# A nanobody against a bacterial cupin type-2 domain-containing protein

Target sequence: MHLETKNALDTLKLSRAPFAVLFEHGSLSVEIYKPVGEDLQQPHSRDEAYIVISGHGMFNNGGTQHPFVAGDFMFVAAGTEHRFETFSDDFSTWVLFYGPEGGENASH

Starting nanobody: QLQLVESGGGLVQAGGSMRLSCAASGTISHMVVGWHRQAPGKQRELVAKIGVYFTHYDDSVKGRFTISRDNTKNTVYLQMNSLKVEDTAVYYCAARPSSLVPWTYWGQGTQVTVSS

Predicted structure:
């Protein structure tokens, strides 16, 4: 499986949605996300990673804010409140969800 | 609010074929859409799902069922071939807009009955 970033972003243009579910295999789910105006997402039940495709901004992860740029990797543990507080117009990112409900440490 | 409407169910003889349709009231091209079924006395189970670049099938239907979609019609199909009596169930179309939400939108279901 190989996805070109251009084709993934074109899915968003064609659907006029800020995100799309591109690929799923086992516990892995891959989305592409390009918010406009405001980041409206909610806490997720599984562990999550972002890999920034383009743009820059400020990311709030569980109350800790940190600037980001293209190429950055961000991890968000399951259930953690998080938000892209500010982001440039060209911001876009891969989103990966994996593992069990509640995250790796919730399963004993 | 996205609405899903199933059609195409009915009575079919074992070994026969049937195609179900799931028409959506809005754009579903970016979502995961799945066909589920519930046989009498059993829990609802996922039969097949389709997303932008993937499909997945339950082992019990692999090679017999094909999920597909036409994004210009906002419609998802389930082509069911080589039907067995065990495939008898109410078939439900469902959609989820993201990877971690439960199946958020559900249709009303369509009955499929396979006679021996």
């Amino acid at each position: 499986m190989h996805l070109e970033t251009k084709n993934a972003l074109d899915t968003l243009k064609l659907s006029r949605a800020p995100f799309a579910v591109l690929f799923e295999h086992g516990s892995l789910s891959v989305e592409i996300y390009k918010p406009v105006g405001e980041d409206l997402q909610q806490p997720h039940s599984r562990d999550e990673a972002y890999i920034v495709i383009s743009g820059h901004g400020m990311f709030n992860n569980g109350g800790t804010q940190h600037p980001f740029v293209a190429g950055d990797f961000m991890f968000v543990a399951a259930g953690t409140e998080h938000r892209f507080e500010t982001f440039s117009d060209d911001f876009s990112t891969w989103v990966l969800f994996y593992g069990p409900e509640g995250g790796e440490n919730a399963s004993h | 609010q996205l609405q899903l409407v199933e059609s195409g169910g009915g009575l079919v003889q074992a070994g026969g074929s049937m195609r179900l349709s799931c028409a959506a009231s809005g754009t579903i091209s970016h979502m995961v859409v799945g066909w589920h079924r519930q046989a009498p006395g059993k829990q609802r189970e996922l039969v097949a799902k389709i997303g932008v670049y993937f499909t997945h099938y339950d082992d019990s239907v692999k090679g017999r069922f094909t999920i597909s979609r036409d994004n210009t019609k906002n419609t998802v199909y389930l082509q069911m071939n080589s039907l067995k009596v065990e495939d008898t169930a109410v078939y439900y179309c469902a959609a989820r807009p993201s990877s971690l939400v439960p199946w958020t939108y559900w249709g009303q279901g369509t009955q499929v009955t396979v006679s021996s």

The site lay mainly on the target's strands, with a helix and loops at its edges. In the starting design, the binder's CDR1 lay against target residues from S15 to V21, CDR2 ran alongside the strand from V21 to E24, and CDR3 reached across F19, S29, E31, H44 and F97. Binder K49 and R96 both formed salt bridges with target E24.

Numbering is sequential along each chain and follows no antibody scheme. However plausible they look, the structures and binding effects described here were predicted, not measured. Each design was made from, and compared with, the best one so far, called the template.

## CDR1 and CDR2 along target V21 and L22

V32S put a small polar side chain in place of a CDR1 valine that rested on target V21. The replacement was predicted to be strongly deleterious. The binder could not be placed reliably on the target, so lost hydrophobic packing was only a possible cause.

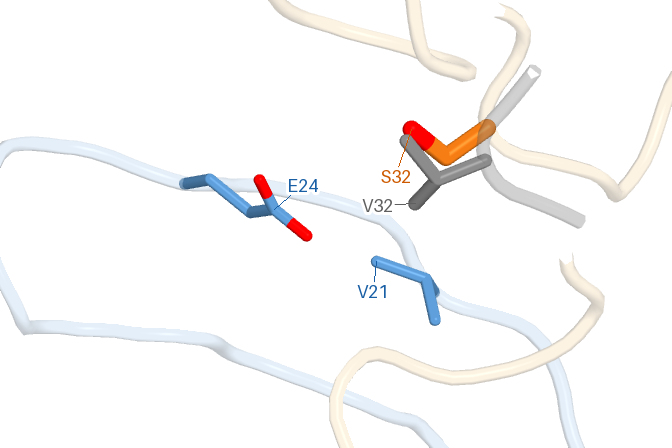
V32S beside target V21 and E24, with the old side chain in gray, the new one in orange and target residues in blue. These views use one predicted model apiece and draw its polar contacts as dashes; a bond that most other predictions lack is treated as absent in the text.

V52A shortened a CDR2 side chain that touched target T11 and L22. It was predicted to improve binding, and this design became the template. A52 kept only the L22 contact. In CDR3, binder S98 traded packing on target F19 for a hydrogen bond to E31, and the side chain of binder S99 switched from target E31 to E24. The benefit may have come from this resettling more than from the alanine's own contact.

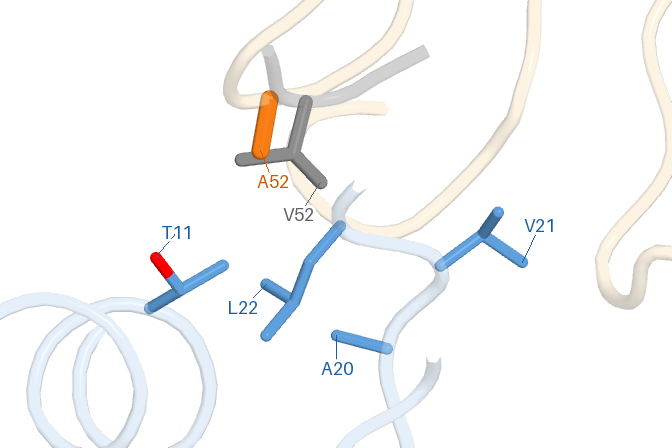
V52A with target T11, A20, V21 and L22.

H30L replaced a CDR1 histidine that lay against target S15, A17 and A20 and shared a backbone hydrogen bond with V21. Binding was predicted to be severely impaired, and no dependable model of the complex emerged. The flat, polar ring may suit this patch of small residues better than a branched aliphatic chain.

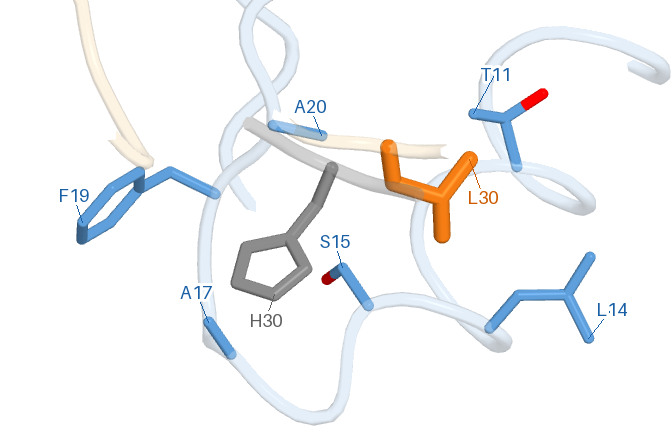
H30L among target T11, L14, S15, A17, F19 and A20.

## The CDR3 flank and the CDR2 tip

P102D and W103Y together changed CDR3 residues that had no persistent contact with the target. The pair was predicted to be beneficial and joined V52A in the template. Neither new residue engaged the target steadily, so the contacts did not explain the gain. An effect on loop shape was possible, but neither replacement could be credited alone.

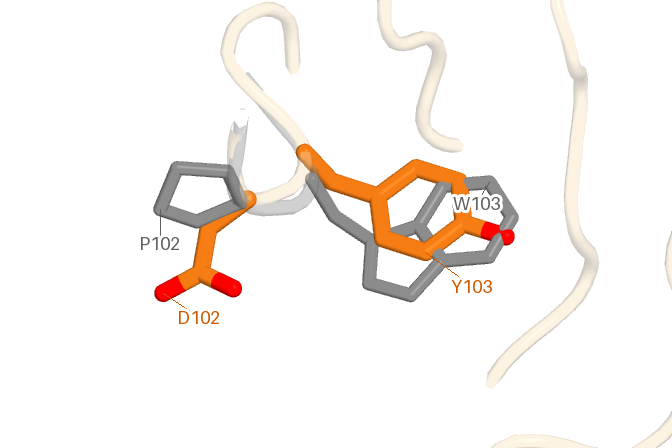
P102D and W103Y, with no target residue near enough to be drawn.

A52I and Y53F were combined in CDR2. Binder A52 had touched target L22, while Y53 had packed against target L3 and L22, paired with the L22 backbone and hydrogen-bonded to the backbone of N7. This design was predicted to impair binding greatly. I52 touched target T11 instead of L22, and F53 kept the backbone pairing and added M1 and T11 but lost the N7 bond. CDR1 also loosened: binder T27 left target S15, and H30 lost target A20 and its backbone bond to V21. Extra bulk at position 52 may have displaced the neighbouring loop, although this design did not separate the replacements.

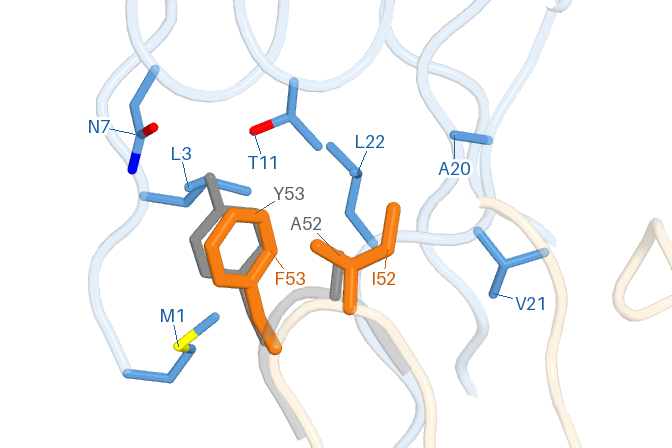
A52I and Y53F with target M1, L3, N7, T11 and A20 to L22.

## Hydrogen bonds from CDR3 and CDR2

S99Q lengthened a CDR3 serine that hydrogen-bonded to target E24 and S29 and, through its backbone, to E31. The replacement was predicted to be deleterious. Q99 kept the backbone bond, lay against target S29 and F97 and bonded to R46, which lost its contact with binder L100. These new contacts apparently did not repay the lost bonds to E24 and S29.

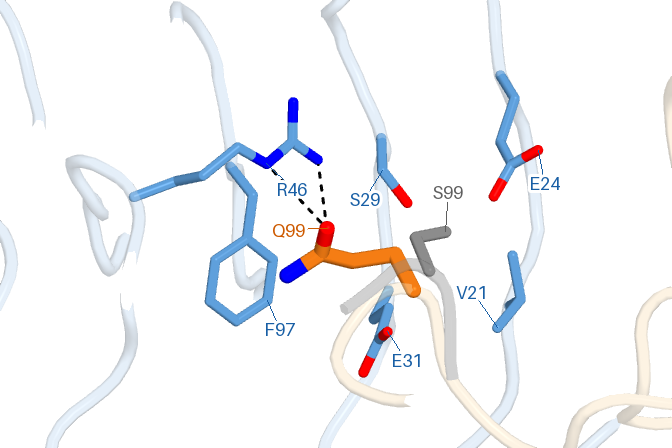
S99Q with target V21, E24, S29, E31, R46 and F97.

Y53F, made alone, removed the hydroxyl from the tyrosine that touched target L3 and L22 and bonded to the N7 backbone. It was predicted to be neutral and was not carried forward. F53 preserved the ring packing and the backbone pairing with L22, and now simply touched N7, while binder L100 left target R46. The hydroxyl therefore seemed dispensable, which pointed to A52I, alone or in combination, as the problem in the earlier pair.

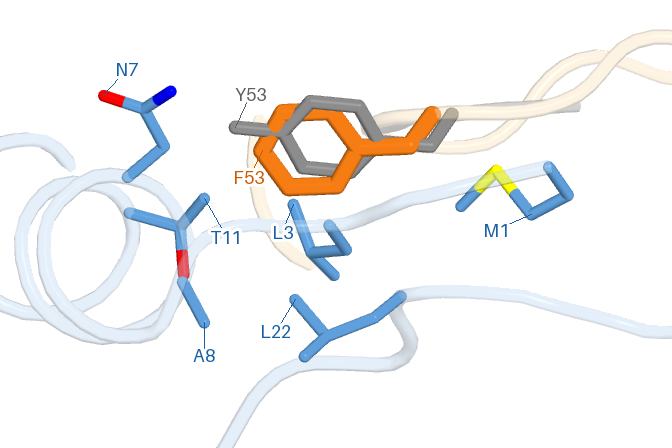
Y53F with target M1, L3, N7, A8, T11 and L22.

## The polar patch around target E24

S99R introduced a long, positive side chain where serine had bonded to target E24, S29 and E31. The predicted effect was neutral, so the template kept serine. R99 formed a salt bridge with target E24, bonded to the target backbone at G26 and S27, and touched S29 and R46. Repulsion from the similarly charged R46 may have offset the gains.

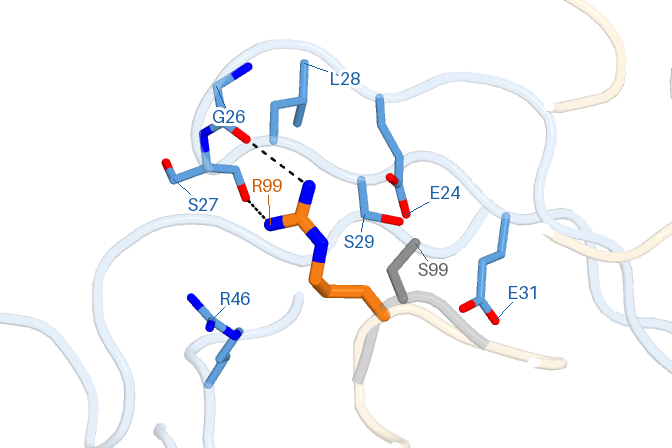
S99R with target E24, G26 to S29, E31 and R46.

K49R exchanged the CDR2 lysine paired with target E24 for another basic residue. This too was predicted to be neutral and was not retained. R49 maintained the salt bridge, and binder Y53 picked up target M1. Either positive side chain appeared to serve here.

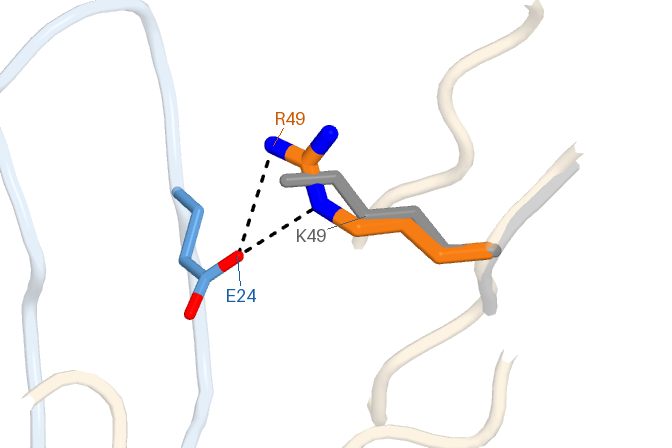
K49R beside target E24.

K49Y put an uncharged aromatic ring in place of the same salt-bridging lysine. It was predicted to impair binding. Y49 only grazed target E24, binder S99 lost its bond to that glutamate, and binder L100 left target R46, although Y53 again reached target M1. Taken with the arginine result, this suggested that the charge at position 49 mattered.

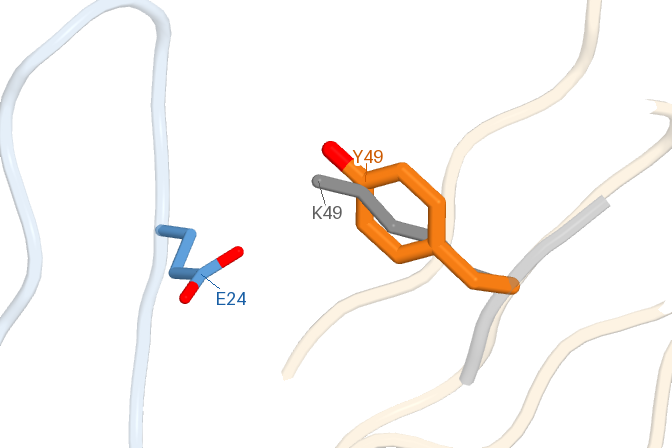
K49Y beside target E24.

R96K changed the CDR3 residue that also formed a salt bridge with target E24. The replacement was predicted to be deleterious, even though K96 kept the bridge. Binder Y53 gained target M1, but binder F54 and L100 lost target V21 and R46, respectively. Charge alone seemed insufficient here, perhaps because arginine's broad guanidinium group held the loops in a better arrangement.

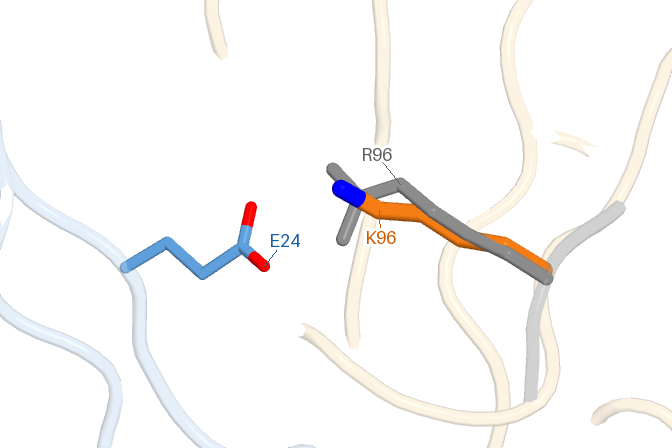
R96K beside target E24.

S99N placed a short amide at the serine that bonded to target E24, S29 and E31. It was predicted to be strongly deleterious. N99 hydrogen-bonded to target E31 and R46 and touched S29 and F97, but no longer bonded to E24. Contacts also disappeared between binder F54 and target V21, binder S98 and target E31, and binder L100 and target R46. Both amides had given up E24, whereas arginine had kept it, and asparagine's added disturbance of nearby contacts may explain its larger penalty.

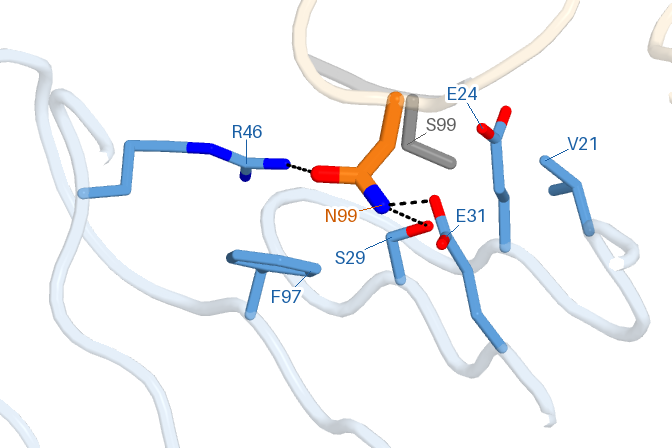
S99N with target V21, E24, S29, E31, R46 and F97.

V32S was made again, now on the template carrying V52A, P102D and W103Y, where the valine still rested on target V21. This time it was predicted to improve binding greatly, and the design became the template. S32 kept the V21 contact and hydrogen-bonded to target E24. Binder K49 added packing against E24, R96 gained a salt bridge with target E31, and Y53 reached target M1. In exchange, binder A52 eased away from target L22, and Y53 and S99 lost their bonds to target N7 and E24, respectively. Serine probably helped reorganize the polar network around the target glutamates. Its opposite outcomes implied a dependence on the intervening replacements, without showing which ones.

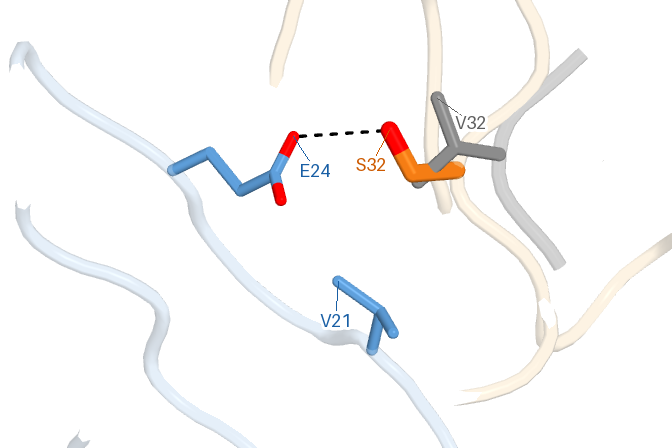
V32S with target V21 and E24.

## The CDR3 flank and CDR2 beside the target helix

T104S removed a methyl group from a CDR3 residue with no lasting target contact. The replacement was predicted to be neutral and was not kept. S104 likewise made no steady contact, consistent with a position outside the interface.

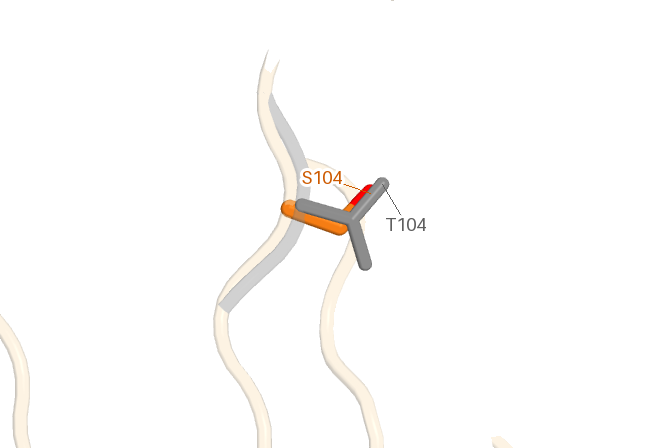
T104S, with no target residue within drawing range.

A52V restored the original valine where alanine now only brushed target V21 and L22. Its predicted effect was neutral, and alanine stayed. V52 regained packing against target T11 and L22 with no evident benefit, so alanine's earlier advantage also seemed to depend on the surrounding sequence.

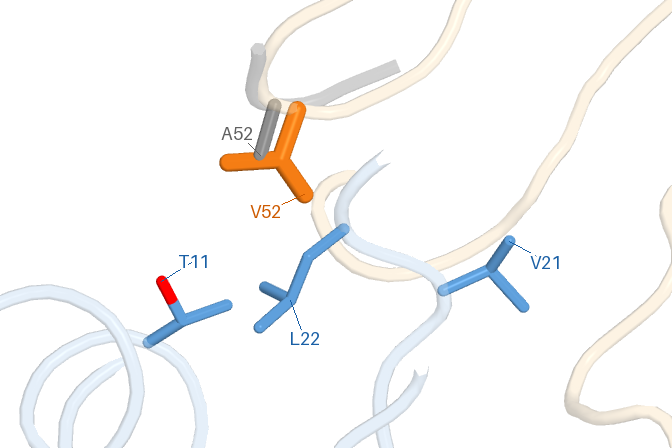
A52V with target T11, V21 and L22.

Y53R and S99N changed CDR2 and CDR3 together. Binder Y53 had touched target M1, L3 and L22 and paired with the L22 backbone, while S99 had bonded to target E31 and R46 and touched F97. The combination was predicted to impair binding severely, and it yielded no trustworthy binding geometry. S99N had been costly on an earlier template, and arginine may have been ill suited to a largely hydrophobic patch, but their shares could not be separated.

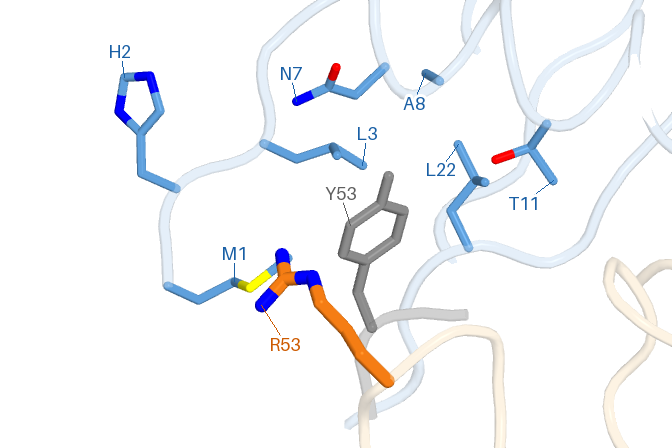
Y53R, with the variant laid onto the earlier design's pose, near target M1, H2, L3, N7, A8, T11 and L22.

Y53F was repeated on the S32 template, where the tyrosine lay against target M1, L3 and L22. Once more it was predicted to be neutral, and tyrosine remained. F53 kept those contacts and the backbone pairing and added target N7, supporting the idea that the ring mattered more than its hydroxyl.

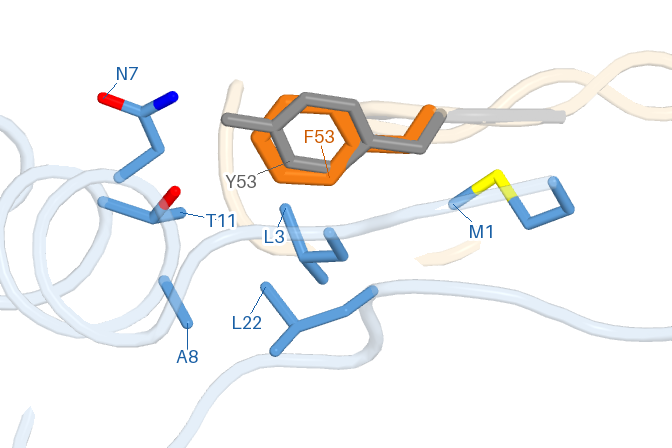
Y53F among target M1, L3, N7, A8, T11 and L22.

## CDR3 against target F19 and F97

S98A and V101T altered CDR3 residues that both touched target F19, with S98 also hydrogen-bonding to target E31. The pair was predicted to be strongly deleterious. A98 stayed on F19 but lacked the hydroxyl that had bonded to E31, and the more polar T101 held no stable contact. Either loss, or both, could have been responsible.

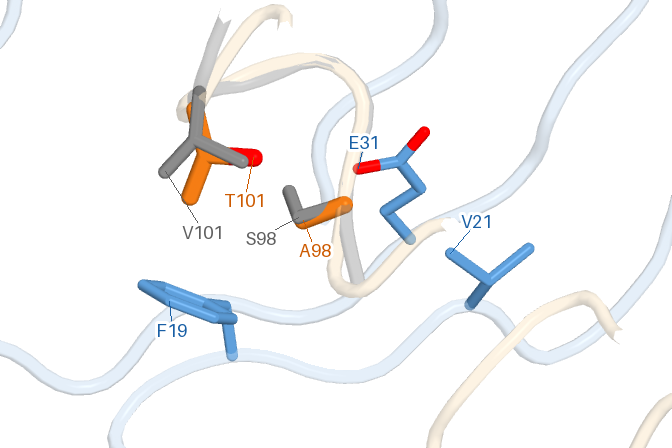
S98A and V101T with target F19, V21 and E31.

L100Q put an amide in place of the leucine nestled against target F19, Y33, V95 and F97. Binding was predicted to be greatly impaired. Q100 touched only target H44 and F97. Binder S99 gained bonds to target S29 and R46, but S32 left target V21, K49 lost its packing on target E24, and R96 lost its bridge to target E31. The leucine probably served as a hydrophobic anchor that also held the polar network in place.

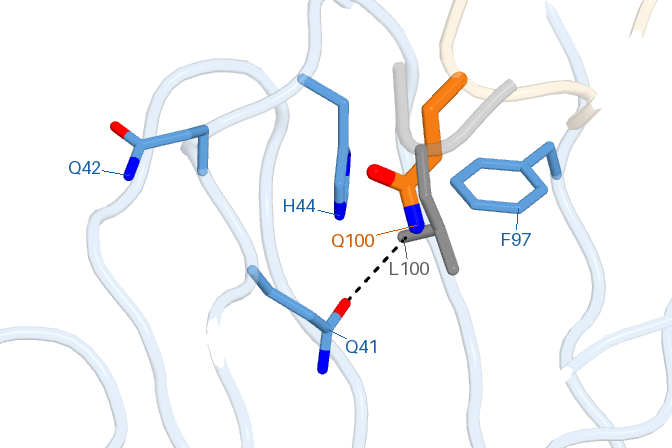
L100Q, with the old binder laid onto the new pose, near target Q41, Q42, H44 and F97.

## The whole interface

The best design carried V32S, V52A, P102D and W103Y. Together these were predicted to improve binding greatly over the starting nanobody, and the interface was modelled with confidence.

Best design: QLQLVESGGGLVQAGGSMRLSCAASGTISHMSVGWHRQAPGKQRELVAKIGAYFTHYDDSVKGRFTISRDNTKNTVYLQMNSLKVEDTAVYYCAARPSSLVDYTYWGQGTQVTVSS

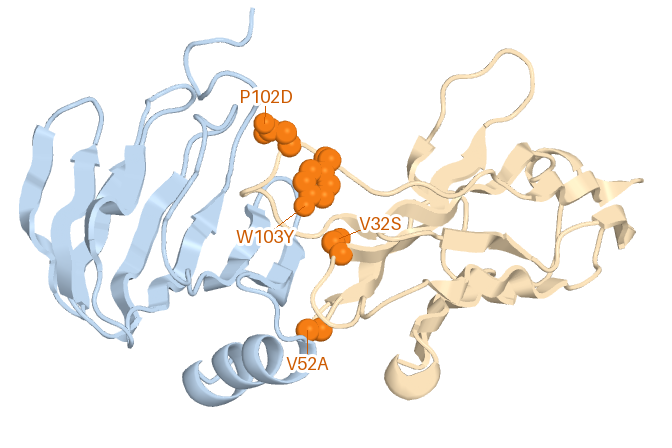
The final complex, with the target in pale blue, the binder in pale orange and side chains that differ from the start as orange spheres.

The predictions favored a binder that met target E24 and E31 with positive charges and small hydroxyl groups. That meant lysine or arginine at binder position 49, arginine at 96 and serine at 32, although the last helped only after the other replacements were in place. Serine also suited position 99, where arginine was tolerated on an earlier template. Binder S98 and V101 appeared worth keeping, but were tested only as a pair.

Around this polar centre, the predictions favored leucine at binder position 100 against target F19, Y33, V95 and F97, an aromatic ring at 53 against target L3 and L22, and histidine at 30. The backbones of binder residues 30 and 53 paired with target V21 and L22, and binder F54, never varied, covered the same strand. Position 52 accepted alanine or, with S32 present, valine.

The models argued against removing the charge at 49, and against lysine at 96, amides at 99, glutamine at 100, leucine at 30 and probably isoleucine at 52. They also supported retesting a rejected replacement once the template had changed.